# Mutating a nanobody against a DUF4936 domain protein

The starting design is a nanobody (VHH) of 118 residues, modelled against a DUF4936 domain-containing protein from Crenobacter. All structures and binding effects described here come from computer prediction, not from laboratory measurement.

Target sequence: MTASLYVYFKVPAGVADEVARRLFALQRRLAAETGVAGRLCRRRDDESTWMEVYEDVADPDGFAAHRDALWRDADLDGFALAPHLEWFAPLAAPRAPDRR

Starting nanobody: QVQLVESGGGLVQPGGSLRLSCVDSRSDISGYLKNWYRQAPGKERELVAALSITDSTIYADSVKGRFTISRDNAKNTVYLQMRDLKPEDTAVYYCNLNRGDEPDDSPWGQGTQVTVSS

Predicted complex (target, then binder):
Amino acid sequence: MTASLYVYFKVPAGVADEVARRLFALQRRLAAETGVAGRLCRRRDDESTWMEVYEDVADPDGFAAHRDALWRDADLDGFALAPHLEWFAPLAAPRAPDRR
Amino acid sequence: QVQLVESGGGLVQPGGSLRLSCVDSRSDISGYLKNWYRQAPGKERELVAALSITDSTIYADSVKGRFTISRDNAKNTVYLQMRDLKPEDTAVYYCNLNRGDEPDDSPWGQGTQVTVSS
């Protein structure tokens, strides 16, 4: 069963370019090594709030461990971002009522 | 009473050196990203240097090789050692501490003026 990962955090403006460089490099490696293409977005009404997006992940636990290893390799913990990680599974549309 | 106090600025000739200090009245700066910014008249405030909680450093291209950021956690102090100062380094210098699980509304201190006369 697939799930999607959303990771969000605040980034101080002064280091935003450096954090972005490291995160784009991380996402390139994740795509190459896992096949999961990510996106990096910022909140429209708060440009300091960023989100990583990884959709339809087939192996959530393996992917999470892999992303965490690359996060450490990039020394992203050093920026004190305190990221929040949220996993979501898709909802299925309700079936139409049976006619009899 | 948590306020950042910058000091160590002054008037220097080109090629001179200054060491800026930033003291935080809090007892523990070790968990914060530590930054120095500067603002010249008519310009936006810009990052000069950052020191991560793992002691890695980031420098603006204009100061690489000339400025060194450091800290002394026991003294609750962040330093900026400036060498080979140039007229374009003239600005008010501010320190700032960041942590993602705290509001990003820390008040700026008064700053410390650095003036490099040609």
């Amino acid at each position: 069963m697939t799930a999607s990962l959303y990771v969000y955090f605040k980034v101080p403006a002064g280091v935003a370019d450096e954090v972005a460089r490291r995160l784009f490099a991380l996402q390139r490696r994740l795509a190459a090594e896992t096949g999961v293409a990510g996106r990096l977005c910022r909140r429209r009404d708060d440009e300091s709030t960023w989100m990583e997006v990884y959709e339809d992940v087939a192996d959530p636990d393996g992917f999470a461990a892999h992303r965490d290893a690359l996060w450490r390799d990039a020394d992203l913990d050093g920026f004190a971002l305190a990221p929040h990680l949220e996993w979501f599974a898709p909802l299925a549309a309700p079936r139409a009522p049976d006619r009899r | 009473q948590v306020q950042l106090v910058e000091s160590g600025g002054g008037l220097v000739q080109p090629g001179g050196s200054l060491r800026l200090s930033c003291v935080d009245s809090r007892s523990d700066i070790s968990g914060y990203l530590k930054n120095w910014y500067r603002q010249a008249p008519g310009k936006e405030r810009e990052l000069v240097a950052a020191l991560s909680i793992t002691d890695s450093t980031i420098y603006a291209d204009s100061v690489k090789g000339r400025f060194t950021i450091s800290r002394d956690n026991a003294k609750n102090t962040v330093y900026l050692q400036m060498r080979d100062l140039k007229p374009e380094d003239t600005a008010v210098y501010y320190c700032n501490l960041n942590r993602g699980d705290e509001p990003d509304d820390s008040p700026w201190g008064q700053g410390t003026q650095v003036t490099v006369s040609s």

Residues are numbered sequentially along each chain, without an antibody numbering scheme.

The nanobody sits across two stretches of the target. One is a loop carrying P12, G14 and V15, followed by helical E18. The other runs from D75 through helical G78 and F79 into a loop at A80 to A82.

Binder L33, in CDR1, bridges them by touching target P12, V15 and F79. Framework residues Y37 and L47 rest against target G14, and Y37 hydrogen-bonds to its backbone. In CDR2, S52 and I53 meet target G78, T54 and S56 hydrogen-bond to target D75, and I58 covers target V15, E18 and F79. In CDR3, N98, G100 and D101 meet target P12, A80 and A82, respectively.

Each trial mutates the parent, meaning the best design so far, and is compared with it. All mutations are in the binder.

## Trial 1: G100→L

G100, in CDR3, forms a backbone-to-backbone hydrogen bond with target A80. Leucine adds a branched hydrophobic side chain where there was none.

I'd call G100→L a heavy loser for predicted binding, so the parent stays. The variant has no reliable modelled pose from which to read contacts. Glycine permits close approaches and backbone angles that other residues find costly, and this loop may depend on that freedom.

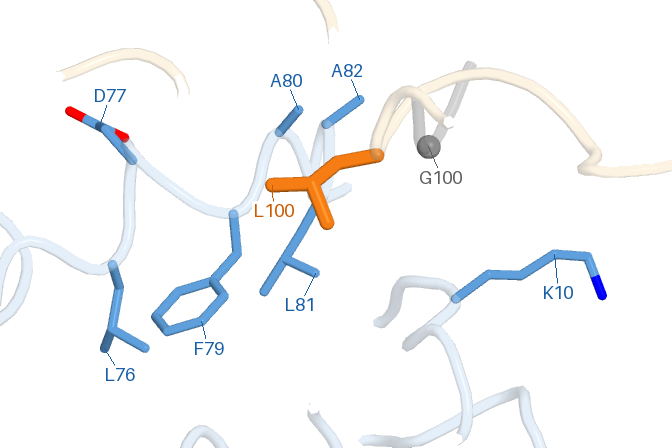
G100→L laid onto the parent's pose near target K10, F79, A80 and L81, with the old side chain gray, the new one orange and target residues blue. Here and below, any dashes link polar atoms that lie close in one sampled model; some don't hold up in repeat predictions, and the text doesn't count them.

## Trial 2: S52→M and I58→G

Both positions are in CDR2. S52 lies against target G78, while I58 touches target V15, E18 and F79.

The likely effect of the pair is much weaker binding, and neither is kept. The model cannot place the variant with confidence. Glycine removes the hydrophobic cover that isoleucine provides, a plausible cost, but the long methionine could also contribute.

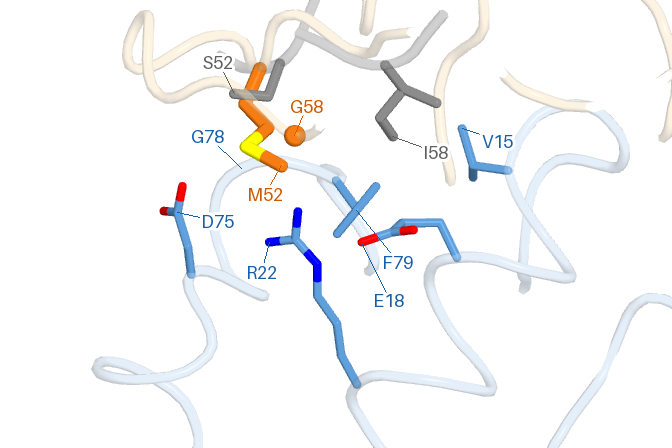
S52→M and I58→G with target V15, E18, G78 and F79.

## Trial 3: S52→N and S56→L

S52, beside target G78, becomes a larger polar residue. S56, also in CDR2, gives up the hydroxyl that can hydrogen-bond to target D75.

If both are introduced, binding is expected to stay about the same, and the parent is retained. N52 still meets target G78. L56 only grazes target R22, D75 and F79, and binder L33 loses contact with F79. The hydrogen bond from S56 seems dispensable here, although gains and losses could be cancelling.

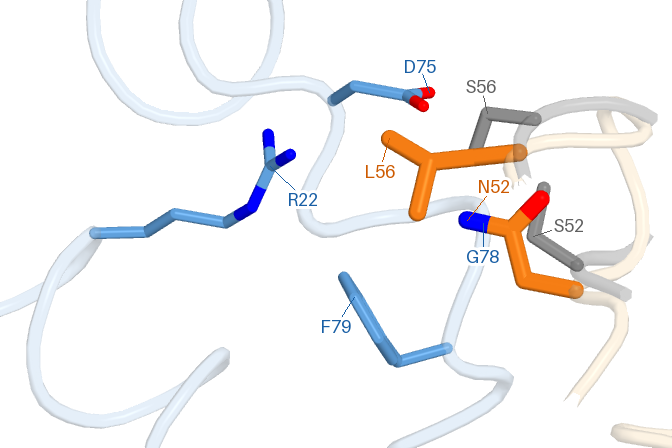
S52→N and S56→L with target R22, D75, G78 and F79.

## Trial 4: S52→D

Aspartate puts a negative charge where the small, neutral S52 touches target G78.

This change sharply decreases the binder's predicted affinity and is dropped. No dependable pose emerges. Asparagine, of similar size, was tolerated in the preceding pair, which points to charge. A carboxylate would be costly to shield from water here and might be repelled by target D75.

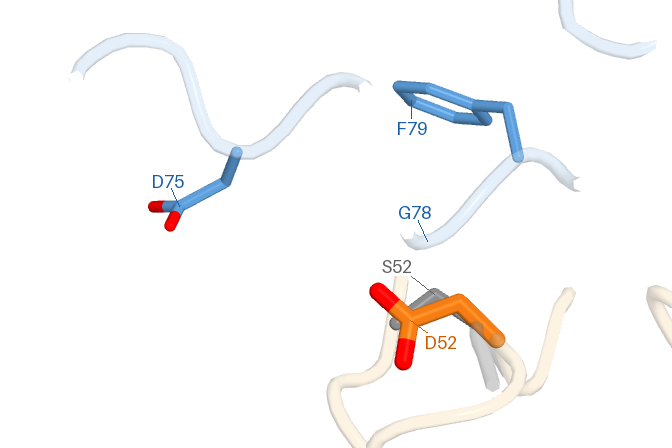
S52→D with target D75, G78 and F79.

## Trial 5: G100→A

Alanine adds just a methyl group to the CDR3 glycine that pairs with the backbone of target A80.

Computed affinity goes steeply down for G100→A, leaving the parent in place. The binding pose is again uncertain. Since even a methyl is penalized, the problem may be the loss of glycine itself more than the bulk of its replacement.

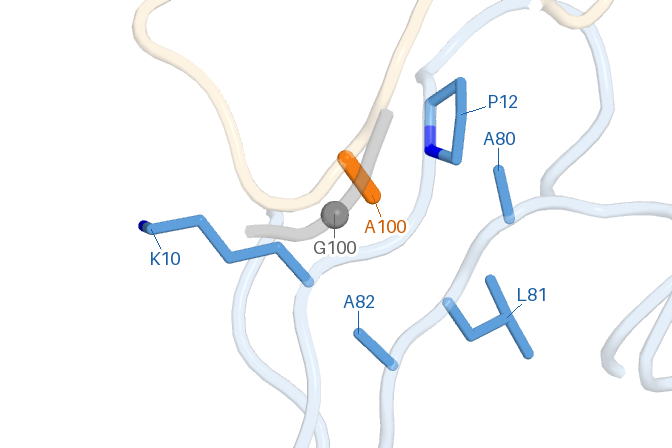
G100→A with target K10, P12, A80, L81 and A82.

## Trial 6: R99→G

R99, in CDR3, only brushes target A80. Glycine removes its long, positively charged side chain.

Compared with the parent, the R99→G variant is predicted to bind worse, though less drastically than the earlier losers. It has no trustworthy pose and is set aside. So marginal a contact does not explain the loss. Arginine may instead help shape CDR3.

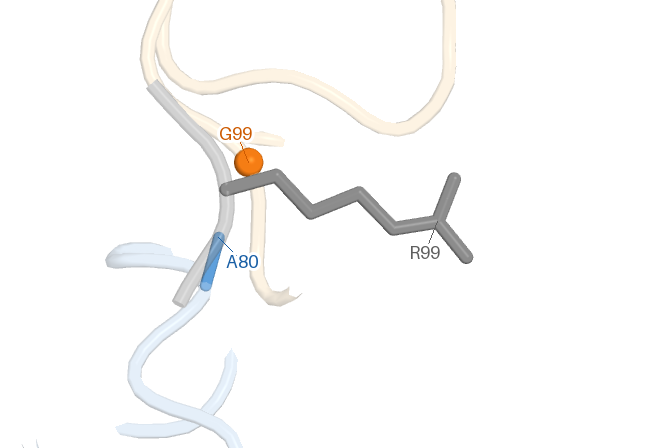
R99→G with target A80.

## Trial 7: L33→I and S52→R

L33, in CDR1, touches target P12, V15 and F79, and isoleucine moves its branch closer to the backbone. S52, against target G78, becomes long and positively charged.

I'd call this pair a big loser for modelled binding, and the parent stands. Without a credible pose, the causes remain speculative. Isoleucine may fit the hydrophobic patch less well, arginine may crowd target G78, or both.

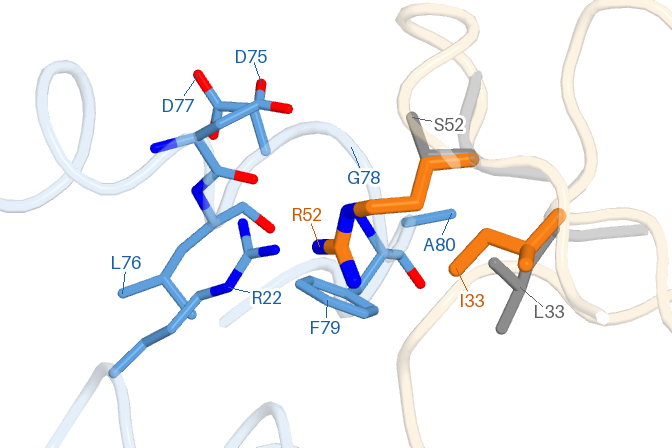
L33→I and S52→R laid onto the parent's pose, with target R22, D75, D77, G78 and F79.

## Trial 8: A50→N and R99→Y

Both residues make only glancing contacts: A50, in CDR2, with target V15, and R99 with target A80.

The expected effect is that binding gets far weaker, so both are discarded. The model settles on no convincing arrangement. Asparagine brings a polar amide toward a hydrophobic valine, while tyrosine may lack whatever support arginine gives CDR3. The trial cannot separate these possibilities.

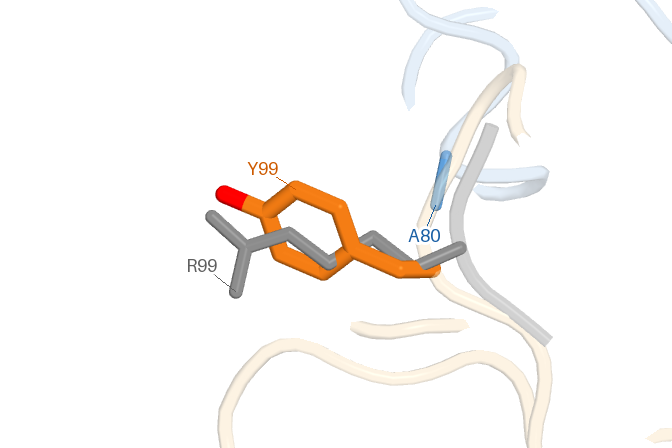
R99→Y laid onto the parent's pose beside target A80.

## Trial 9: I53→L and G100→S

I53, in CDR2, rests against target G78 and shares a backbone hydrogen bond with it. G100 has the same kind of bond with target A80.

If these mutations are introduced, binding is predicted to weaken greatly, and the parent is unchanged. The pose is unreliable. Earlier replacements of G100 make serine a sufficient suspect, so little can be concluded about leucine at 53.

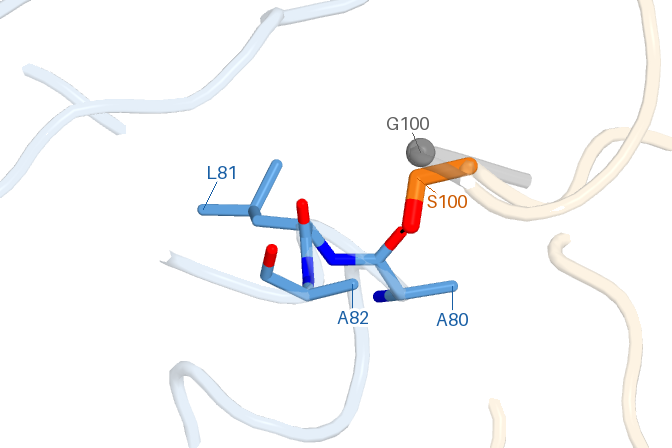
G100→S with target A80, L81 and A82.

## Trial 10: G100→M

Methionine gives position 100, the backbone partner of target A80, a flexible, unbranched side chain.

Within the binder, G100→M greatly lowers computed affinity and is not adopted. The complex cannot be modelled with confidence. A flexible side chain apparently cannot stand in for the backbone freedom of glycine.

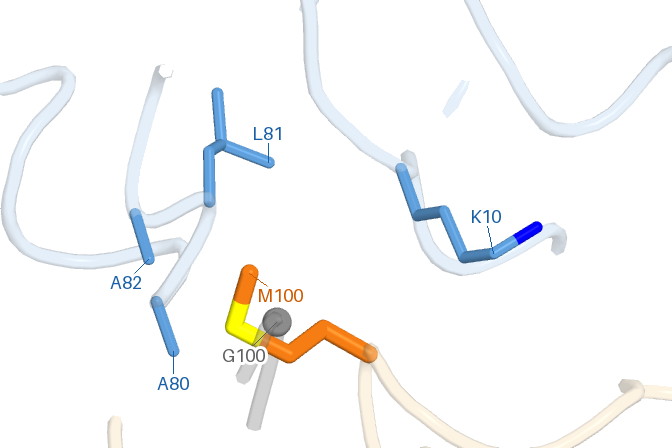
G100→M with target K10, A80, L81 and A82.

## Trial 11: G100→N and D101→Y

G100 bonds to the backbone of target A80, and its CDR3 neighbor D101 lies against target A82.

Predicted affinity falls far below the parent's, so neither mutation goes forward. No secure pose is found. Asparagine can often adopt glycine-like backbone angles, yet this pair fares poorly too. The bulky tyrosine may add a cost of its own.

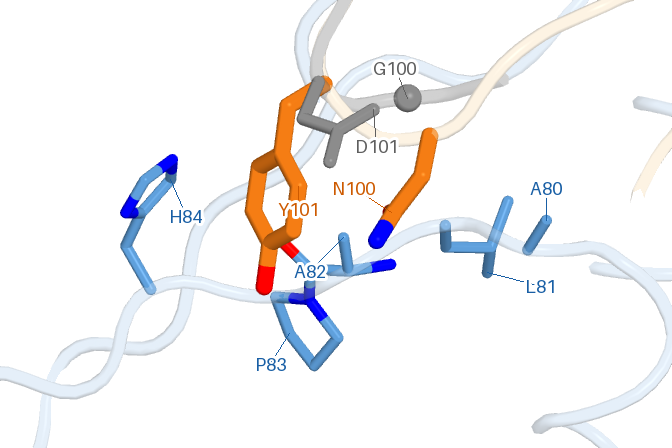
G100→N and D101→Y with target A80, L81, A82, P83 and H84.

## Trial 12: L33→R

Arginine replaces the CDR1 leucine that spans target P12, V15 and F79.

Set against the parent, this variant is judged much worse in predicted binding and is rejected. Its placement is uncertain. Those three target side chains are nonpolar and offer no partner for a charge, so leucine's shape and hydrophobicity probably both matter.

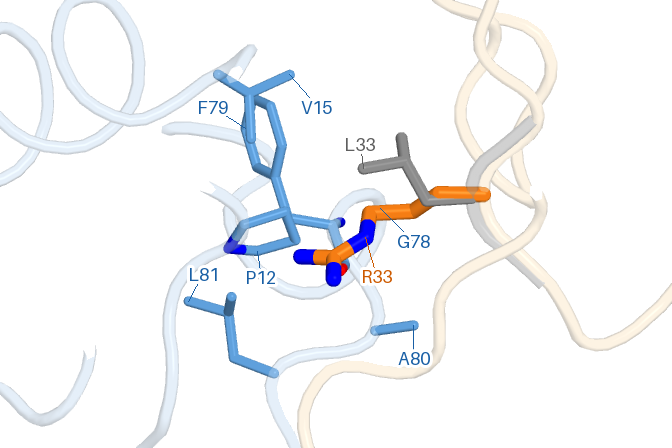
L33→R laid onto the parent's pose, with target P12, V15, F79 and L81.

## Trial 13: N35→I

N35, in CDR1, has only a faint contact with target V15. Isoleucine swaps its polar amide for a branched hydrocarbon.

I'd call N35→I a big winner for predicted binding, and the variant becomes the parent. I35 now presses against target P12. The likely reason is that a nonpolar side chain suits the proline ring and spares the cost of stripping water from an amide. Because it is the only mutation, the gain belongs to it.

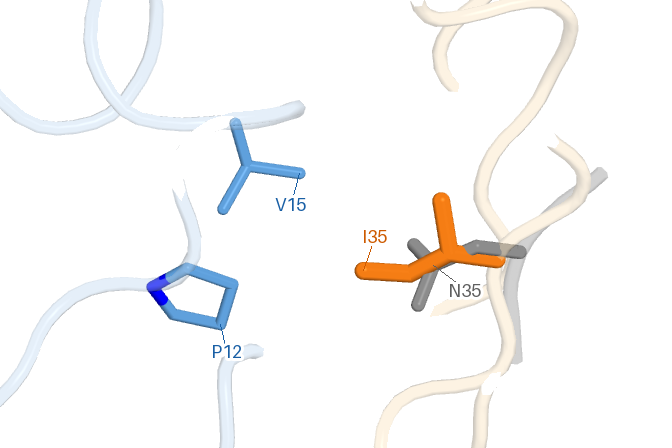
N35→I with target P12 and V15.

## Trial 14: I53→Y and S56→A

In the parent carrying I35, I53 touches target D77 and G78 and keeps its backbone bond to G78. S56 hydrogen-bonds to target D75.

The likely effect of these mutations is far weaker binding, and the parent stays. The model offers no believable pose. Losing the S56 hydroxyl was tolerated in trial 3, so suspicion leans toward the tyrosine ring disturbing the close backbone pairing, though it is not tested alone.

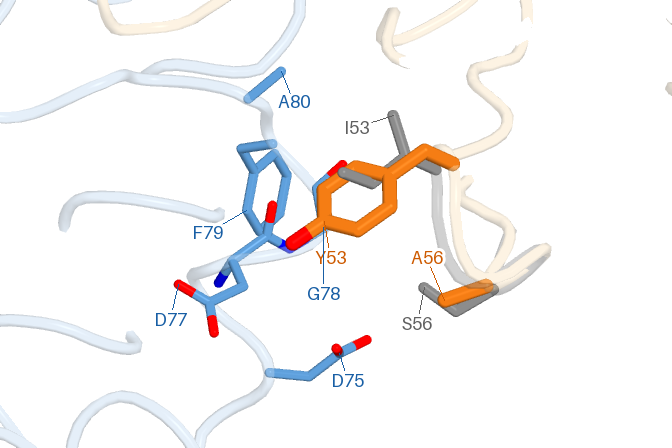
I53→Y and S56→A laid onto the parent's pose, with target D75, D77, G78 and F79.

## Trial 15: S52→L and I58→L

S52 touches target G78, and in this parent I58 touches target E18 and F79. Both become leucine.

If the pair is introduced, binding is predicted to improve greatly, and both mutations join I35 in the new parent. L52 reaches target F79 as well as G78, while L58 keeps the same partners as isoleucine. Binder L33 regains a contact with target P12, and T54 picks up target G78. Fuller hydrophobic cover of the F79 ring is a plausible cause, but this trial cannot divide the credit between the leucines.

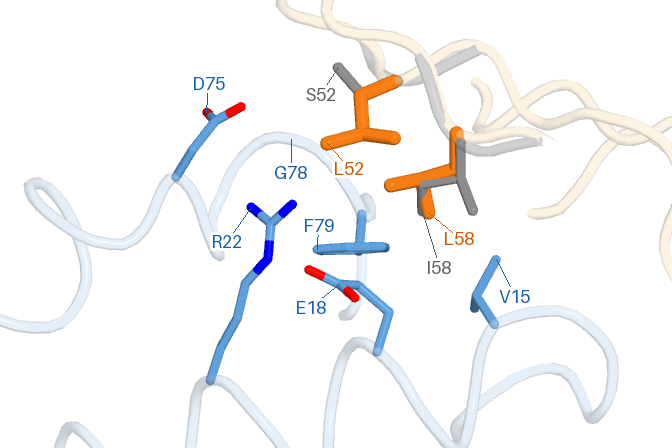
S52→L and I58→L with target V15, E18, G78 and F79.

## Trial 16: L52→S and G100→A

L52, which covers target G78 and F79, reverts to serine. G100, bonded to the backbone of target A80, gains a methyl.

Together these changes strongly decrease predicted affinity, and the parent is kept. S52 touches only target G78. Binder L58 loses target F79, and T54 no longer nestles against target D75 and G78. A100 keeps the backbone bond and even contacts target A80 and L81, so alanine does not necessarily break that pairing. Loop strain and looser CDR2 packing may both contribute.

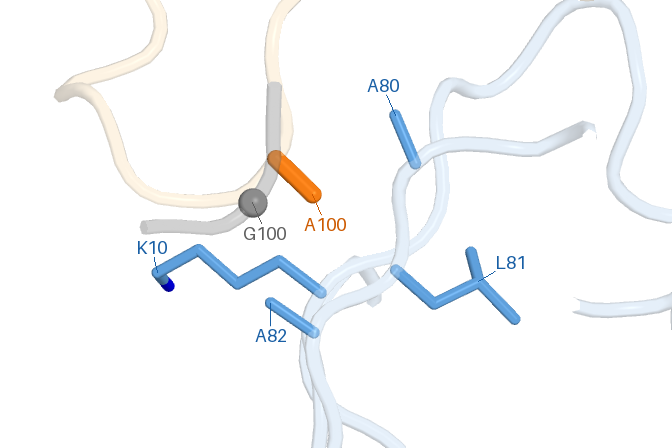
G100→A with target K10, A80, L81 and A82.

## The resulting design

The best design comes from trial 15 and carries N35→I, S52→L and I58→L. It is predicted to bind far better than the start, with a confidently modelled interface that also includes a contact between binder D104 and target K10.

Final nanobody: QVQLVESGGGLVQPGGSLRLSCVDSRSDISGYLKIWYRQAPGKERELVAALLITDSTLYADSVKGRFTISRDNAKNTVYLQMRDLKPEDTAVYYCNLNRGDEPDDSPWGQGTQVTVSS

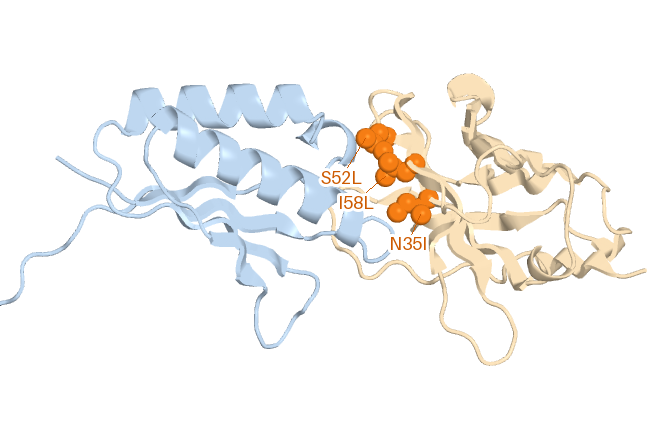
The whole final complex, with the target pale blue, the binder pale orange and the side chains that differ from the start as orange spheres.

## What this target wants from a binder

The predictions favor aliphatic side chains over the patch formed by target P12, V15 and F79. In the binder, that means leucine at 33, isoleucine at 35, and leucines at 52 and 58, the last two supported as a pair.

They also favor keeping the backbone pairings of binder I53 with target G78 and binder G100 with target A80. Every variant that replaces G100 is predicted to bind far worse, and R99 appears worth keeping despite its slight contact. Binder Y37 and L47 at target G14, and T54 at target D75, persist in the interface but are untested. The bond from S56 seems more negotiable.

The predictions argue against arginine at binder position 33, aspartate at 52 and any side chain at 100. Less certainly, because they appear only in pairs, they disfavor isoleucine at 33, arginine at 52, tyrosine at 53 and glycine at 58.